Scientist: The target is an HTH arsR-type domain-containing protein from Bacteria candidate phyla, with the sequence MNNLQLHEQYLKVLASKKRLHILLYLRRNKLATVNELADAIDLKKQATSKHLRILRLAKIVKPNKKGLFVKYRLALPQEKMVRQVLSVIQ

The starting nanobody, numbered sequentially along its chain, is QVQLVESGGGLVQAGGSLRLSCAASGSIHGILRMGWYRQAPGKERELVAAINVFDDIKYADSVKGRFTISRDNAKNTVYLQMNSLKPEDTAVYYCNFRQRSRDRDSDSVIYYWGKGTPVTVSS

In silico complex, binder last:
């Protein structure tokens, strides 16, 4: 996959207000469950989980099982394009 | 641990305005959503307006264009500006805050409700 195709892939993943809100929330709060994110972005749990799966498959977020519940965080190291988009839209 | 205090209700003539306030006190560490609900006698409680942590706003269709929700994060306060009031707006208005749990082993969101503030709109 060439560099432009990779950029297009990230831009498509980031082309969602709800996914951008998930990422901004995680940058500020570090860890969050699906329930917490669902209430923060006004979506049902299932819809929120679908967004999280898209972000996880793109390696932008990672699940972190801590205790009984899965909590999500921003992946580290984070892709440069994702960091730059988040810095602009904050 | 969190207490919600509503104020600003009362009696007003149709066409008038009221501004409701709801201030949160106590252990506040991650408000996800704030909102106003109302309940008229003999009816179910219904959402009036809500605002989330990203300032996305929802209104009930019956109040759209007449009511405005806003917040002041420094004061942990949510407001409802009610204009062009109608007798149908007569109800007890309740504020609701949703806060993240601080318990690291919980996936809970904690709901807090005010005691309500009555609003009566006379014709």
């Amino acid at each position: 996959m060439n560099n432009l195709q990779l950029h297009e892939q990230y831009l498509k993943v980031l082309a969602s207000k709800k996914r951008l809100h998930i990422l901004l929330y995680l940058r500020r709060n570090k860890l969050a469950t699906v329930n917490e994110l669902a209430d923060a972005i006004d979506l049902k749990k299932q819809a929120t989980s679908k967004h999280l799966r898209i972000l996880r498959l793109a390696k932008i977020v990672k699940p972190n099982k801590k205790g009984l519940f899965v909590k999500y965080r921003l992946a580290l190291p984070q892709e440069k394009m994702v960091r730059q988009v988040l810095s602009v839209i904050q | 641990q969190v207490q919600l205090v509503e104020s600003g209700g009362g009696l007003v003539q149709a066409g008038g305005s009221l501004r409701l306030s709801c201030a949160a006190s106590g252990s506040i560490h991650g408000i996800l959503r704030m909102g106003w609900y109302r309940q008229a006698p003999g009816k179910e409680r219904e959402l009036v307006a809500a605002i989330n942590v990203f300032d996305d706003i929802k209104y009930a269709d019956s109040v759209k264009g007449r009511f405005t929700i806003s917040r002041d994060n420094a004061k942990n306060t949510v407001y409802l500006q009610m204009n062009s009031l109608k007798p149908e707006d007569t109800a007890v208005y309740y504020c609701n805050f949703r806060q993240r749990s601080r318990d690291r082993d919980s996936d809970s969101v904690i709901y807090y409700w005010g005691k309500g503030t009555p609003v009566t709109v006379s014709s």

Colleague: Every structure and binding outcome here comes from computation rather than experiment.

Scientist: Suppose I claim that the p.Val53Met/p.Arg104Trp/p.Asp107Trp mutant binds about as well as our template, the starting design. True or false?

Colleague: False; predicted binding is far worse. In the template, CDR2's Val53 rests on target Ala40, while in CDR3, Arg104's backbone hydrogen-bonds to target Lys71, and Asp107 bonds to target Asn35 and lies against Thr33 and Phe69. The larger side chains may crowd these sites, but no reliable pose emerges and no single edit can be blamed.

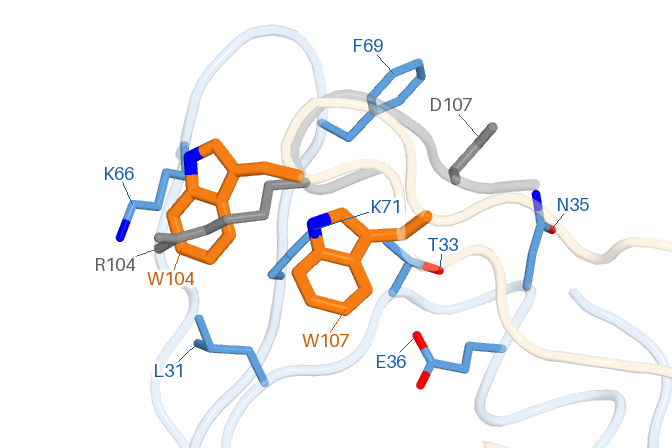
Binder p.Arg104Trp/p.Asp107Trp overlaid on the earlier pose near target Asn35, Phe69 and Lys71, with old side chains gray, new ones orange and target residues blue. These views use one predicted model apiece and draw its polar contacts as dashes; the description keeps to bonds found in a majority of the models.

Scientist: Which way does p.Leu32Phe/p.Arg104Lys/p.Asp105Ser push binding?

Colleague: Downward, in the prediction. CDR1's Leu32 normally nestles among target Tyr25, Glu36, Asp39 and Ala40, whereas Asp105 only grazes target Phe69. An aromatic ring may fit poorly at 32, but the mutant's placement is uncertain and three things change together.

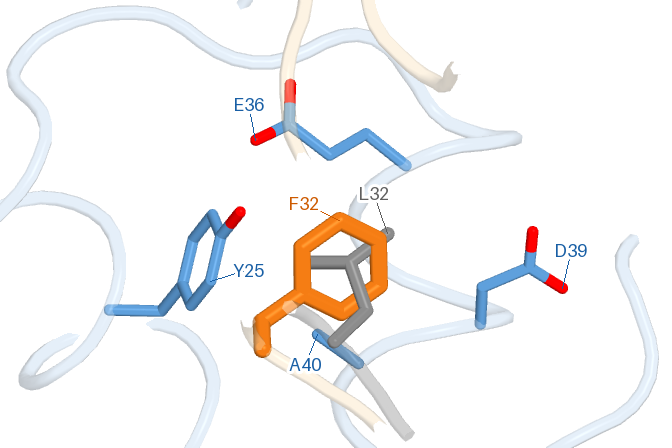
Binder p.Leu32Phe beside target Tyr25, Glu36, Asp39 and Ala40.

Scientist: Would p.Asn52Thr bind less well than the template?

Colleague: No, it is predicted to bind better, and it becomes the template. CDR2's Asn52 hydrogen-bonds to the backbone of target Ala40; threonine instead sits against Ala40 and Asp42, and binder Lys58 gains a salt bridge to Asp42. The compact branched side chain probably fits this spot more closely.

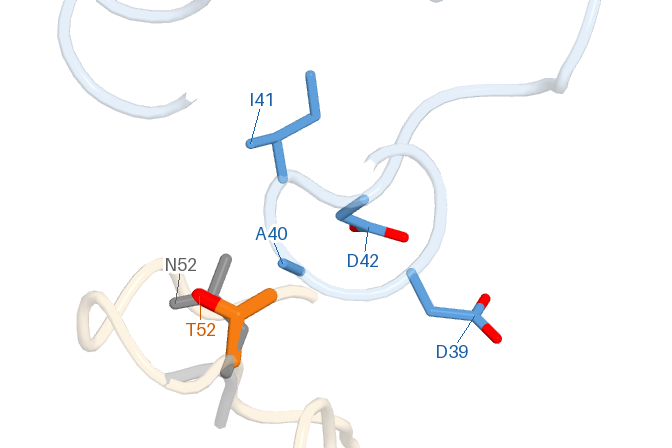
Binder p.Asn52Thr near target Ala40 and Asp42.

Scientist: Does p.Phe54Tyr retain, exceed or fall short of the template's binding?

Colleague: It falls far short in the prediction. CDR2's Phe54 lies among the target's helical residues His21, Leu24, Tyr25, Ala40 and Ile41. Tyrosine hydrogen-bonds to the backbone of His21 and Tyr25 but loses Leu24, Ala40 and Ile41. The hydroxyl seems to keep the ring from settling into a largely hydrophobic pocket.

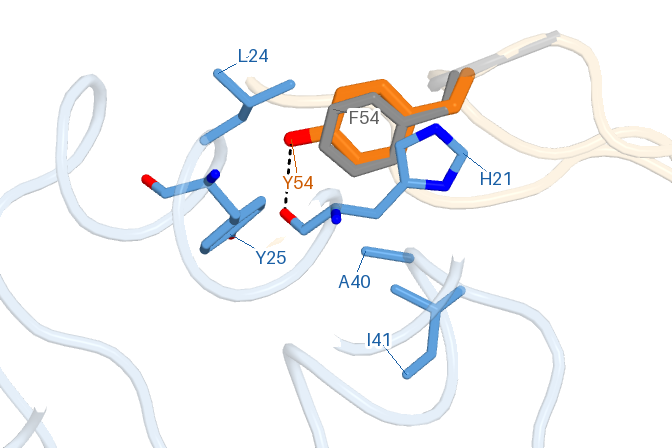
Binder p.Phe54Tyr among target His21, Leu24, Tyr25, Ala40 and Ile41.

Scientist: True or false: p.Arg100His and the template bind about equally?

Colleague: False; modelled binding is far worse. CDR3's Arg100 reaches along target Asn29 and Glu36 and hydrogen-bonds to Asn29. Histidine keeps Glu36 and bonds to target Tyr25 but loses Asn29, and binder Asp56 loses its bond to target His21. Arginine's length and positive charge probably both matter beside that glutamate.

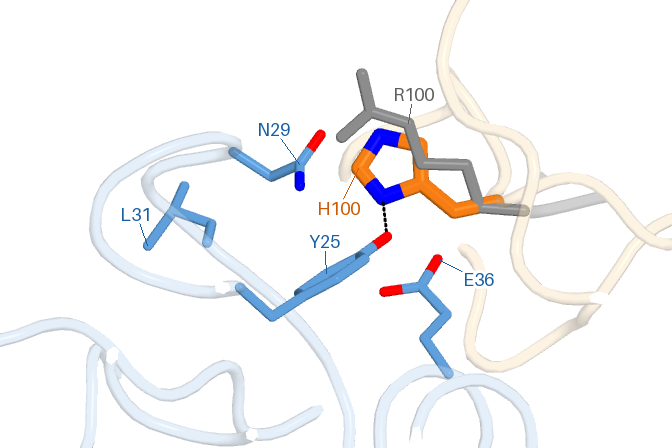
Binder p.Arg100His near target Tyr25, Asn29 and Glu36.

Scientist: In which direction does p.Asp56Thr/p.Asp107Gly/p.Val109Ile move binding?

Colleague: Nowhere much, by the prediction, so the template stays. CDR2's Asp56 gives up its salt bridge to target Lys17 and its bond to His21, and Gly107 only brushes target Thr33 and Phe69. CDR3's Ile109 keeps target Asn35 and trades Asp39 for Glu36. New hydrogen bonds elsewhere, including binder Thr52 to target Ala40's backbone, may offset the losses.

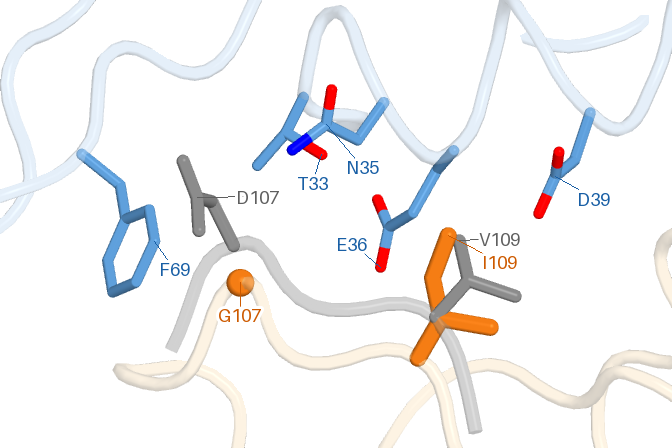
Binder p.Asp107Gly/p.Val109Ile near target Thr33, Asn35, Glu36 and Phe69.

Scientist: Would p.Arg98Glu weaken binding?

Colleague: Yes, the predicted drop is large. CDR3's Arg98 forms a salt bridge with target Asp39. With glutamate, the nanobody adopts a different pose, pairing Glu98 with target Arg53. Facing one acid with another plausibly destabilizes the original arrangement.

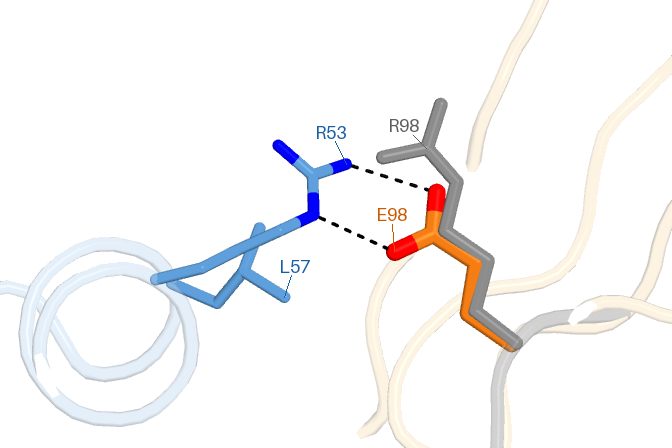
Binder p.Arg98Glu near target Arg53 and Leu57, with the old binder overlaid on the new pose.

Scientist: How does p.Thr52Ile compare: level with the template, above it or below?

Colleague: Far below, as computed. Isoleucine keeps target Asp42 but loses Ala40, as do binder Leu32 and Phe54, and a new salt bridge from binder Arg33 to target Asp39 doesn't compensate. Isoleucine branches like threonine but is larger and lacks the hydroxyl, so it may push the surrounding loops off Ala40.

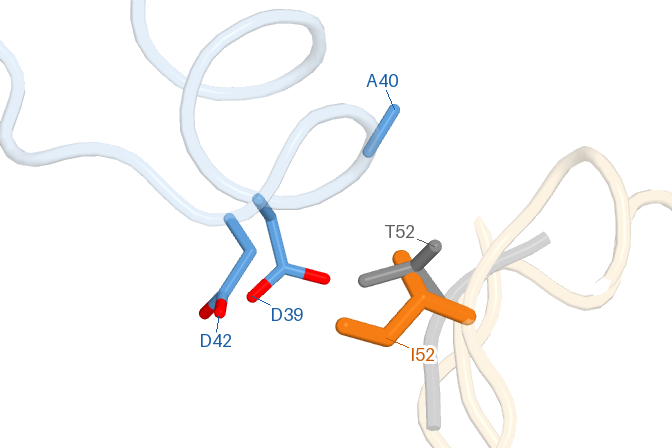
Binder p.Thr52Ile near target Asp39, Ala40 and Asp42.

Scientist: Say I claim that p.Asp107Tyr binds about as well as the template. Is that true?

Colleague: True, as predicted, and the edit isn't kept. Tyrosine still lies against target Thr33 and Phe69, the backbone bond to Asn35 disappears, and binder Val109 picks up target Glu36. Position 107 apparently needs no negative charge.

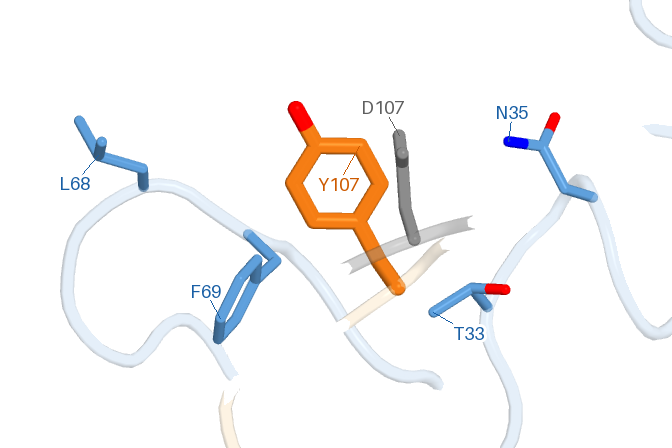
Binder p.Asp107Tyr near target Thr33, Asn35 and Phe69.

Scientist: Where does p.Asp105Ser take binding?

Colleague: Predicted binding stays put, and so does the template. Aspartate only skims target Leu68 and Phe69, and serine just Phe69, so little is at stake. This suggests that the earlier decline involving this edit owed more to its two companions.

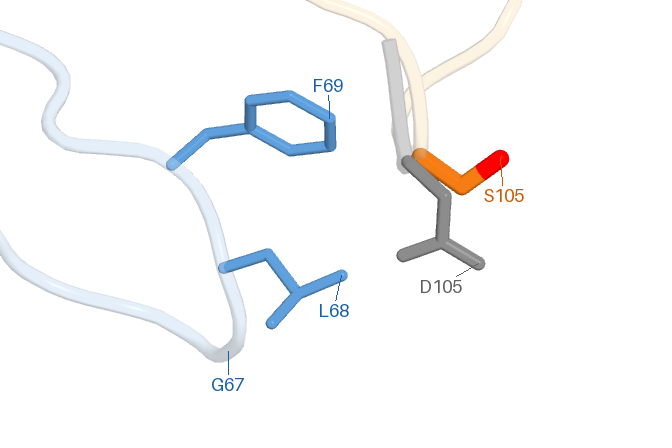
Binder p.Asp105Ser near target Leu68 and Phe69.

Scientist: Would p.Ser106Pro/p.Ser108Asp/p.Tyr111Thr bind less well?

Colleague: No, it is expected to bind better, and all three CDR3 edits enter the template. Ser108 has no lasting contact, but Asp108 hydrogen-bonds to target Thr33 and Asn35 and rests against Phe69, while binder Asp107 lets go of Thr33 and Asn35. Binder Asp103 also gains a salt bridge to target Lys71. Pro106 hardly meets the target, and Thr111 loses tyrosine's faint touch on target Asp39. Asp108 looks like the contributor and proline may stiffen the loop, but no edit is isolated.

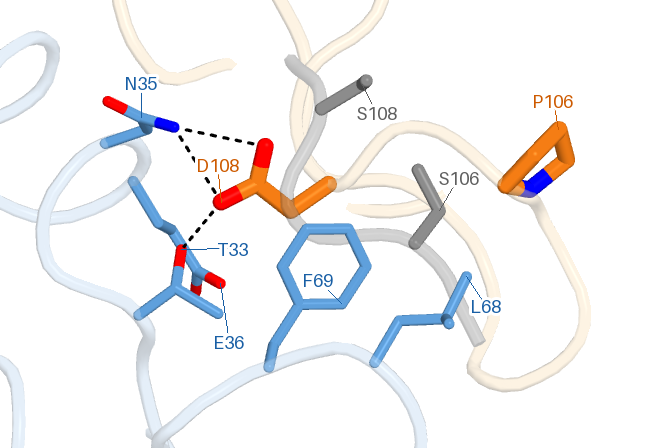
Binder p.Ser106Pro/p.Ser108Asp near target Thr33, Asn35 and Phe69.

Scientist: Does p.Leu32Phe/p.Phe54Asp/p.Pro106Ile match, beat or trail the template?

Colleague: It trails far behind in the prediction, with no dependable pose. Aspartate at 54 would put a charge where the ring meets target Leu24 and Ile41, which is a likely penalty. The effects of enlarging Leu32 and replacing Pro106 can't be separated from it.

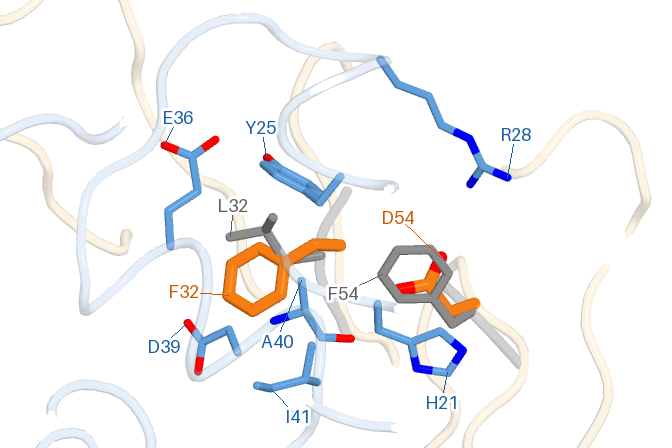
Binder p.Leu32Phe/p.Phe54Asp overlaid on the earlier pose near target His21, Tyr25, Ala40 and Ile41.

Scientist: True or false: on this template, p.Phe54Tyr leaves binding about the same?

Colleague: False; predicted binding is again far worse. Tyrosine makes the same backbone bonds and this time keeps target Ala40 and Ile41. It still loses Leu24, and binder Asp56 loses its bond to target His21. Added hydrogen bonds apparently can't replace phenylalanine's nonpolar fit.

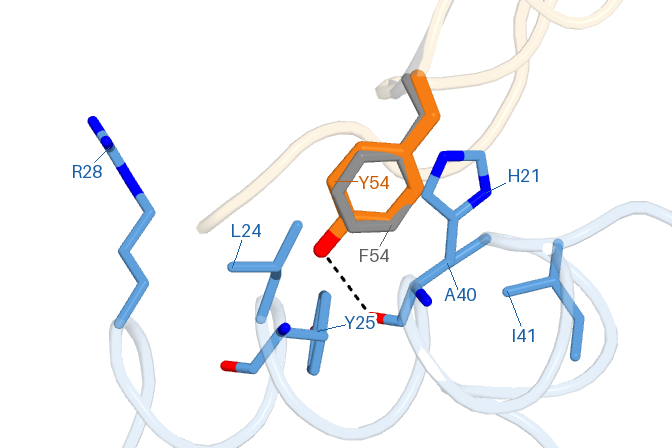
Binder p.Phe54Tyr among target His21, Leu24, Tyr25 and Ile41.

Scientist: Which way does p.Val53Ile shift things?

Colleague: Modelled binding goes down. Isoleucine keeps valine's contact with target Ala40 and adds Tyr25, so the contacts don't explain the decline. Space beside binder Phe54 may simply be tight.

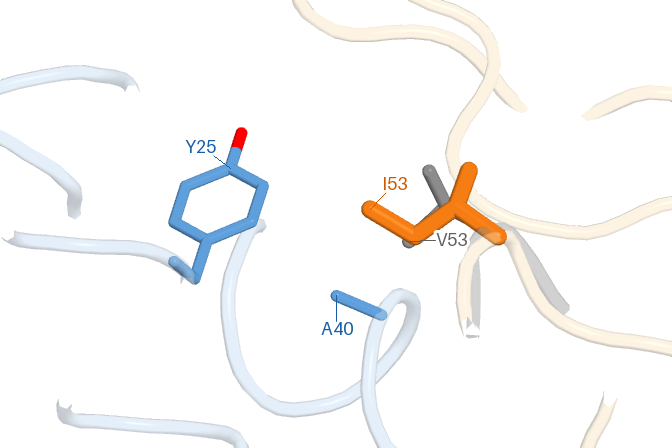
Binder p.Val53Ile beside target Tyr25 and Ala40.

Scientist: Would p.Asp56Tyr bind less well than the template?

Colleague: No, predicted binding improves, and this becomes the template. The salt bridge to target Lys17 goes, but tyrosine still hydrogen-bonds to His21 and spreads across Lys17, Lys18, His21, Ile41 and Asp42. A ring can lie against the nonpolar stems of lysines, and that broad coverage seems worth more than the charge pair.

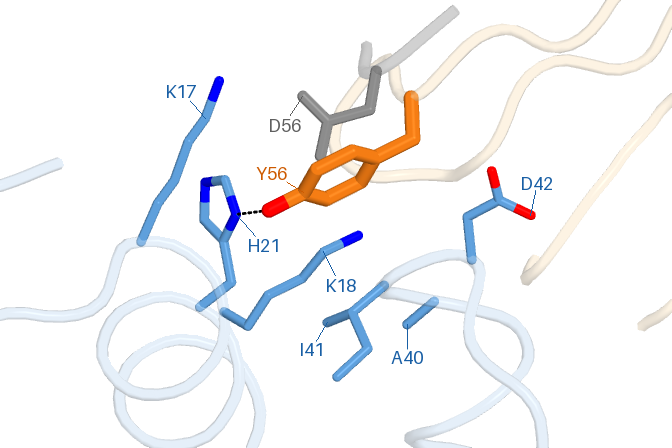
Binder p.Asp56Tyr near target Lys17, Lys18, His21, Ile41 and Asp42.

Scientist: Does p.Leu32Lys/p.Tyr56Ile/p.Asp107Met keep, raise or lower binding?

Colleague: It lowers predicted binding greatly, and no trustworthy pose remains. Lysine puts a charge at Leu32's packing site, and isoleucine removes Tyr56's ring and hydroxyl. Either could hurt. Asp107 by now only grazes target Phe69, making it the less likely cause.

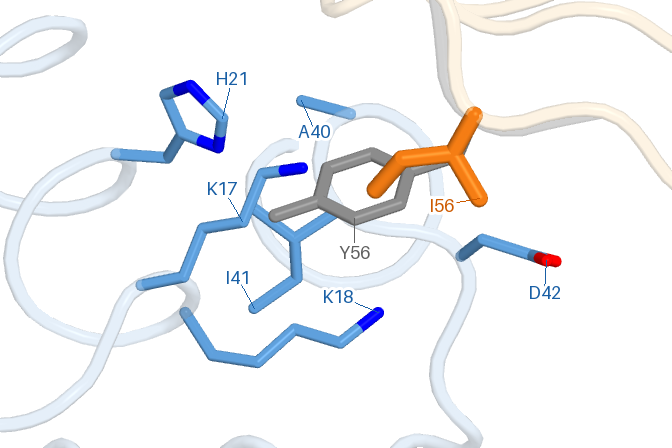
Binder p.Tyr56Ile overlaid on the earlier pose near target Lys17, Lys18, His21 and Ile41.

Scientist: What about the claim that p.Tyr56Thr binds as well as the template?

Colleague: False; it is computed to bind worse. Threonine keeps only target Asp42, losing Lys17, Lys18, Ile41 and the bond to His21. It has a hydroxyl too, but evidently lacks the reach to span this patch.

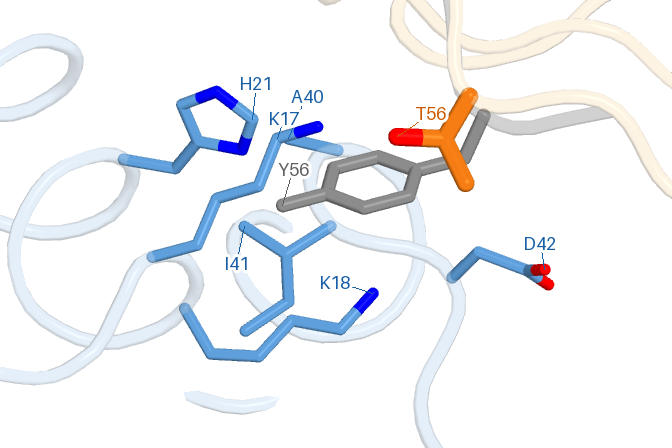
Binder p.Tyr56Thr near target Lys17, His21, Ile41 and Asp42.

Scientist: In which direction does p.Leu32Ile/p.Tyr56Asp/p.Ile57Thr push binding?

Colleague: Sharply downward, in the prediction. Asp56 recovers the salt bridge to target Lys17 but gives up tyrosine's coverage. Ile32 trades target Tyr25 for Ala40, and CDR2's position 57 has no lasting contact either way. Binder Thr52 also loses its bond to target Ala40, and Phe54 loses Ile41. Undoing Tyr56 probably explains part of the drop, though the other edits may add to it.

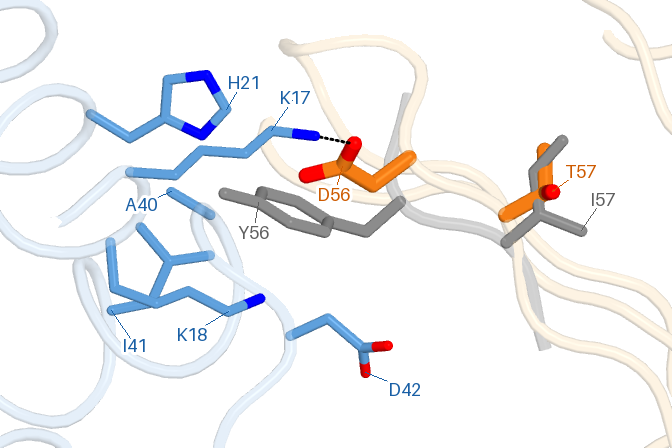
Binder p.Tyr56Asp/p.Ile57Thr near target Lys17, His21 and Ile41.

Scientist: Would p.Leu32Ile/p.Thr52Pro/p.Val53Pro bind less well?

Colleague: Yes, far less well by the prediction, and its pose is unresolved. Consecutive prolines could distort CDR2 where Thr52 and Val53 meet target Ala40, and they remove Thr52's hydroxyl. The share due to Ile32 is unknown.

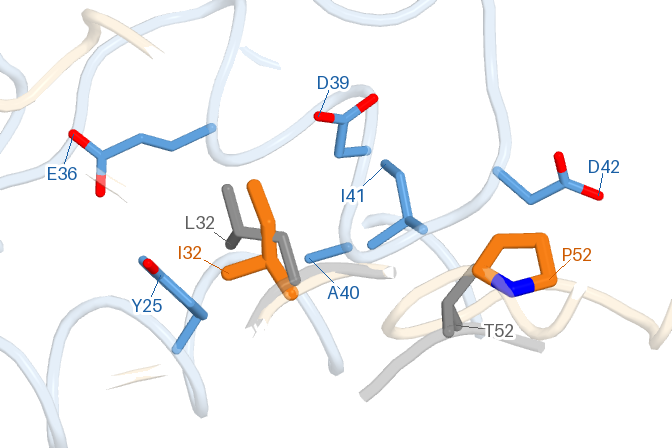
Binder p.Leu32Ile/p.Thr52Pro overlaid on the earlier pose near target Tyr25, Ala40 and Asp42.

Scientist: Which design comes out best overall?

Colleague: The one carrying p.Asn52Thr/p.Asp56Tyr/p.Ser106Pro/p.Ser108Asp/p.Tyr111Thr. It is predicted to bind far better than the start, with a confidently modelled interface. Its sequence is QVQLVESGGGLVQAGGSLRLSCAASGSIHGILRMGWYRQAPGKERELVAAITVFDYIKYADSVKGRFTISRDNAKNTVYLQMNSLKPEDTAVYYCNFRQRSRDRDPDDVITYWGKGTPVTVSS

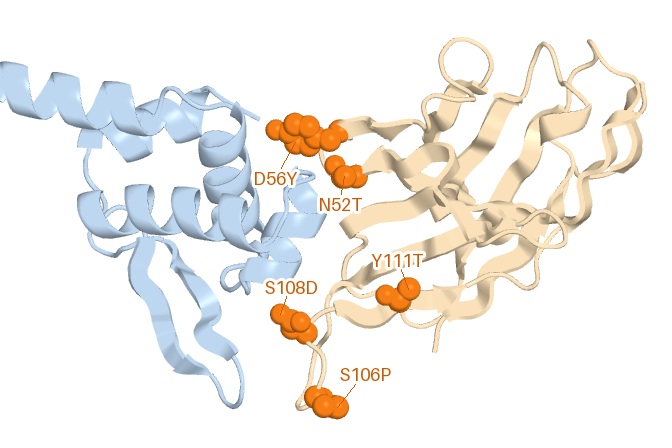
The final complex, with the target pale blue, the binder pale orange and side chains that differ from the start as orange spheres.

Scientist: So what does this target want from a binder?

Colleague: The predictions favor a close-fitting CDR2: small, polar Thr52 and compact Val53 against target Ala40, nonpolar Phe54 in the pocket by target Leu24 and Ile41, and broad Tyr56 across target Lys17, Lys18 and His21. Around these, they favor positive side chains facing acids, with binder Lys58, Arg98 and Arg100 meeting target Asp42, Asp39 and Glu36 respectively. Binder Asp108 suits target Thr33 and Asn35, and Leu32 is worth keeping against target Tyr25, though both are judged only through combined edits. Binder positions 105 and 107 look more forgiving.

The predictions argue against isoleucine at binder 52 or 53, a hydroxyl on the ring at 54, a small residue at 56, an acid at 98 and the shorter histidine at 100.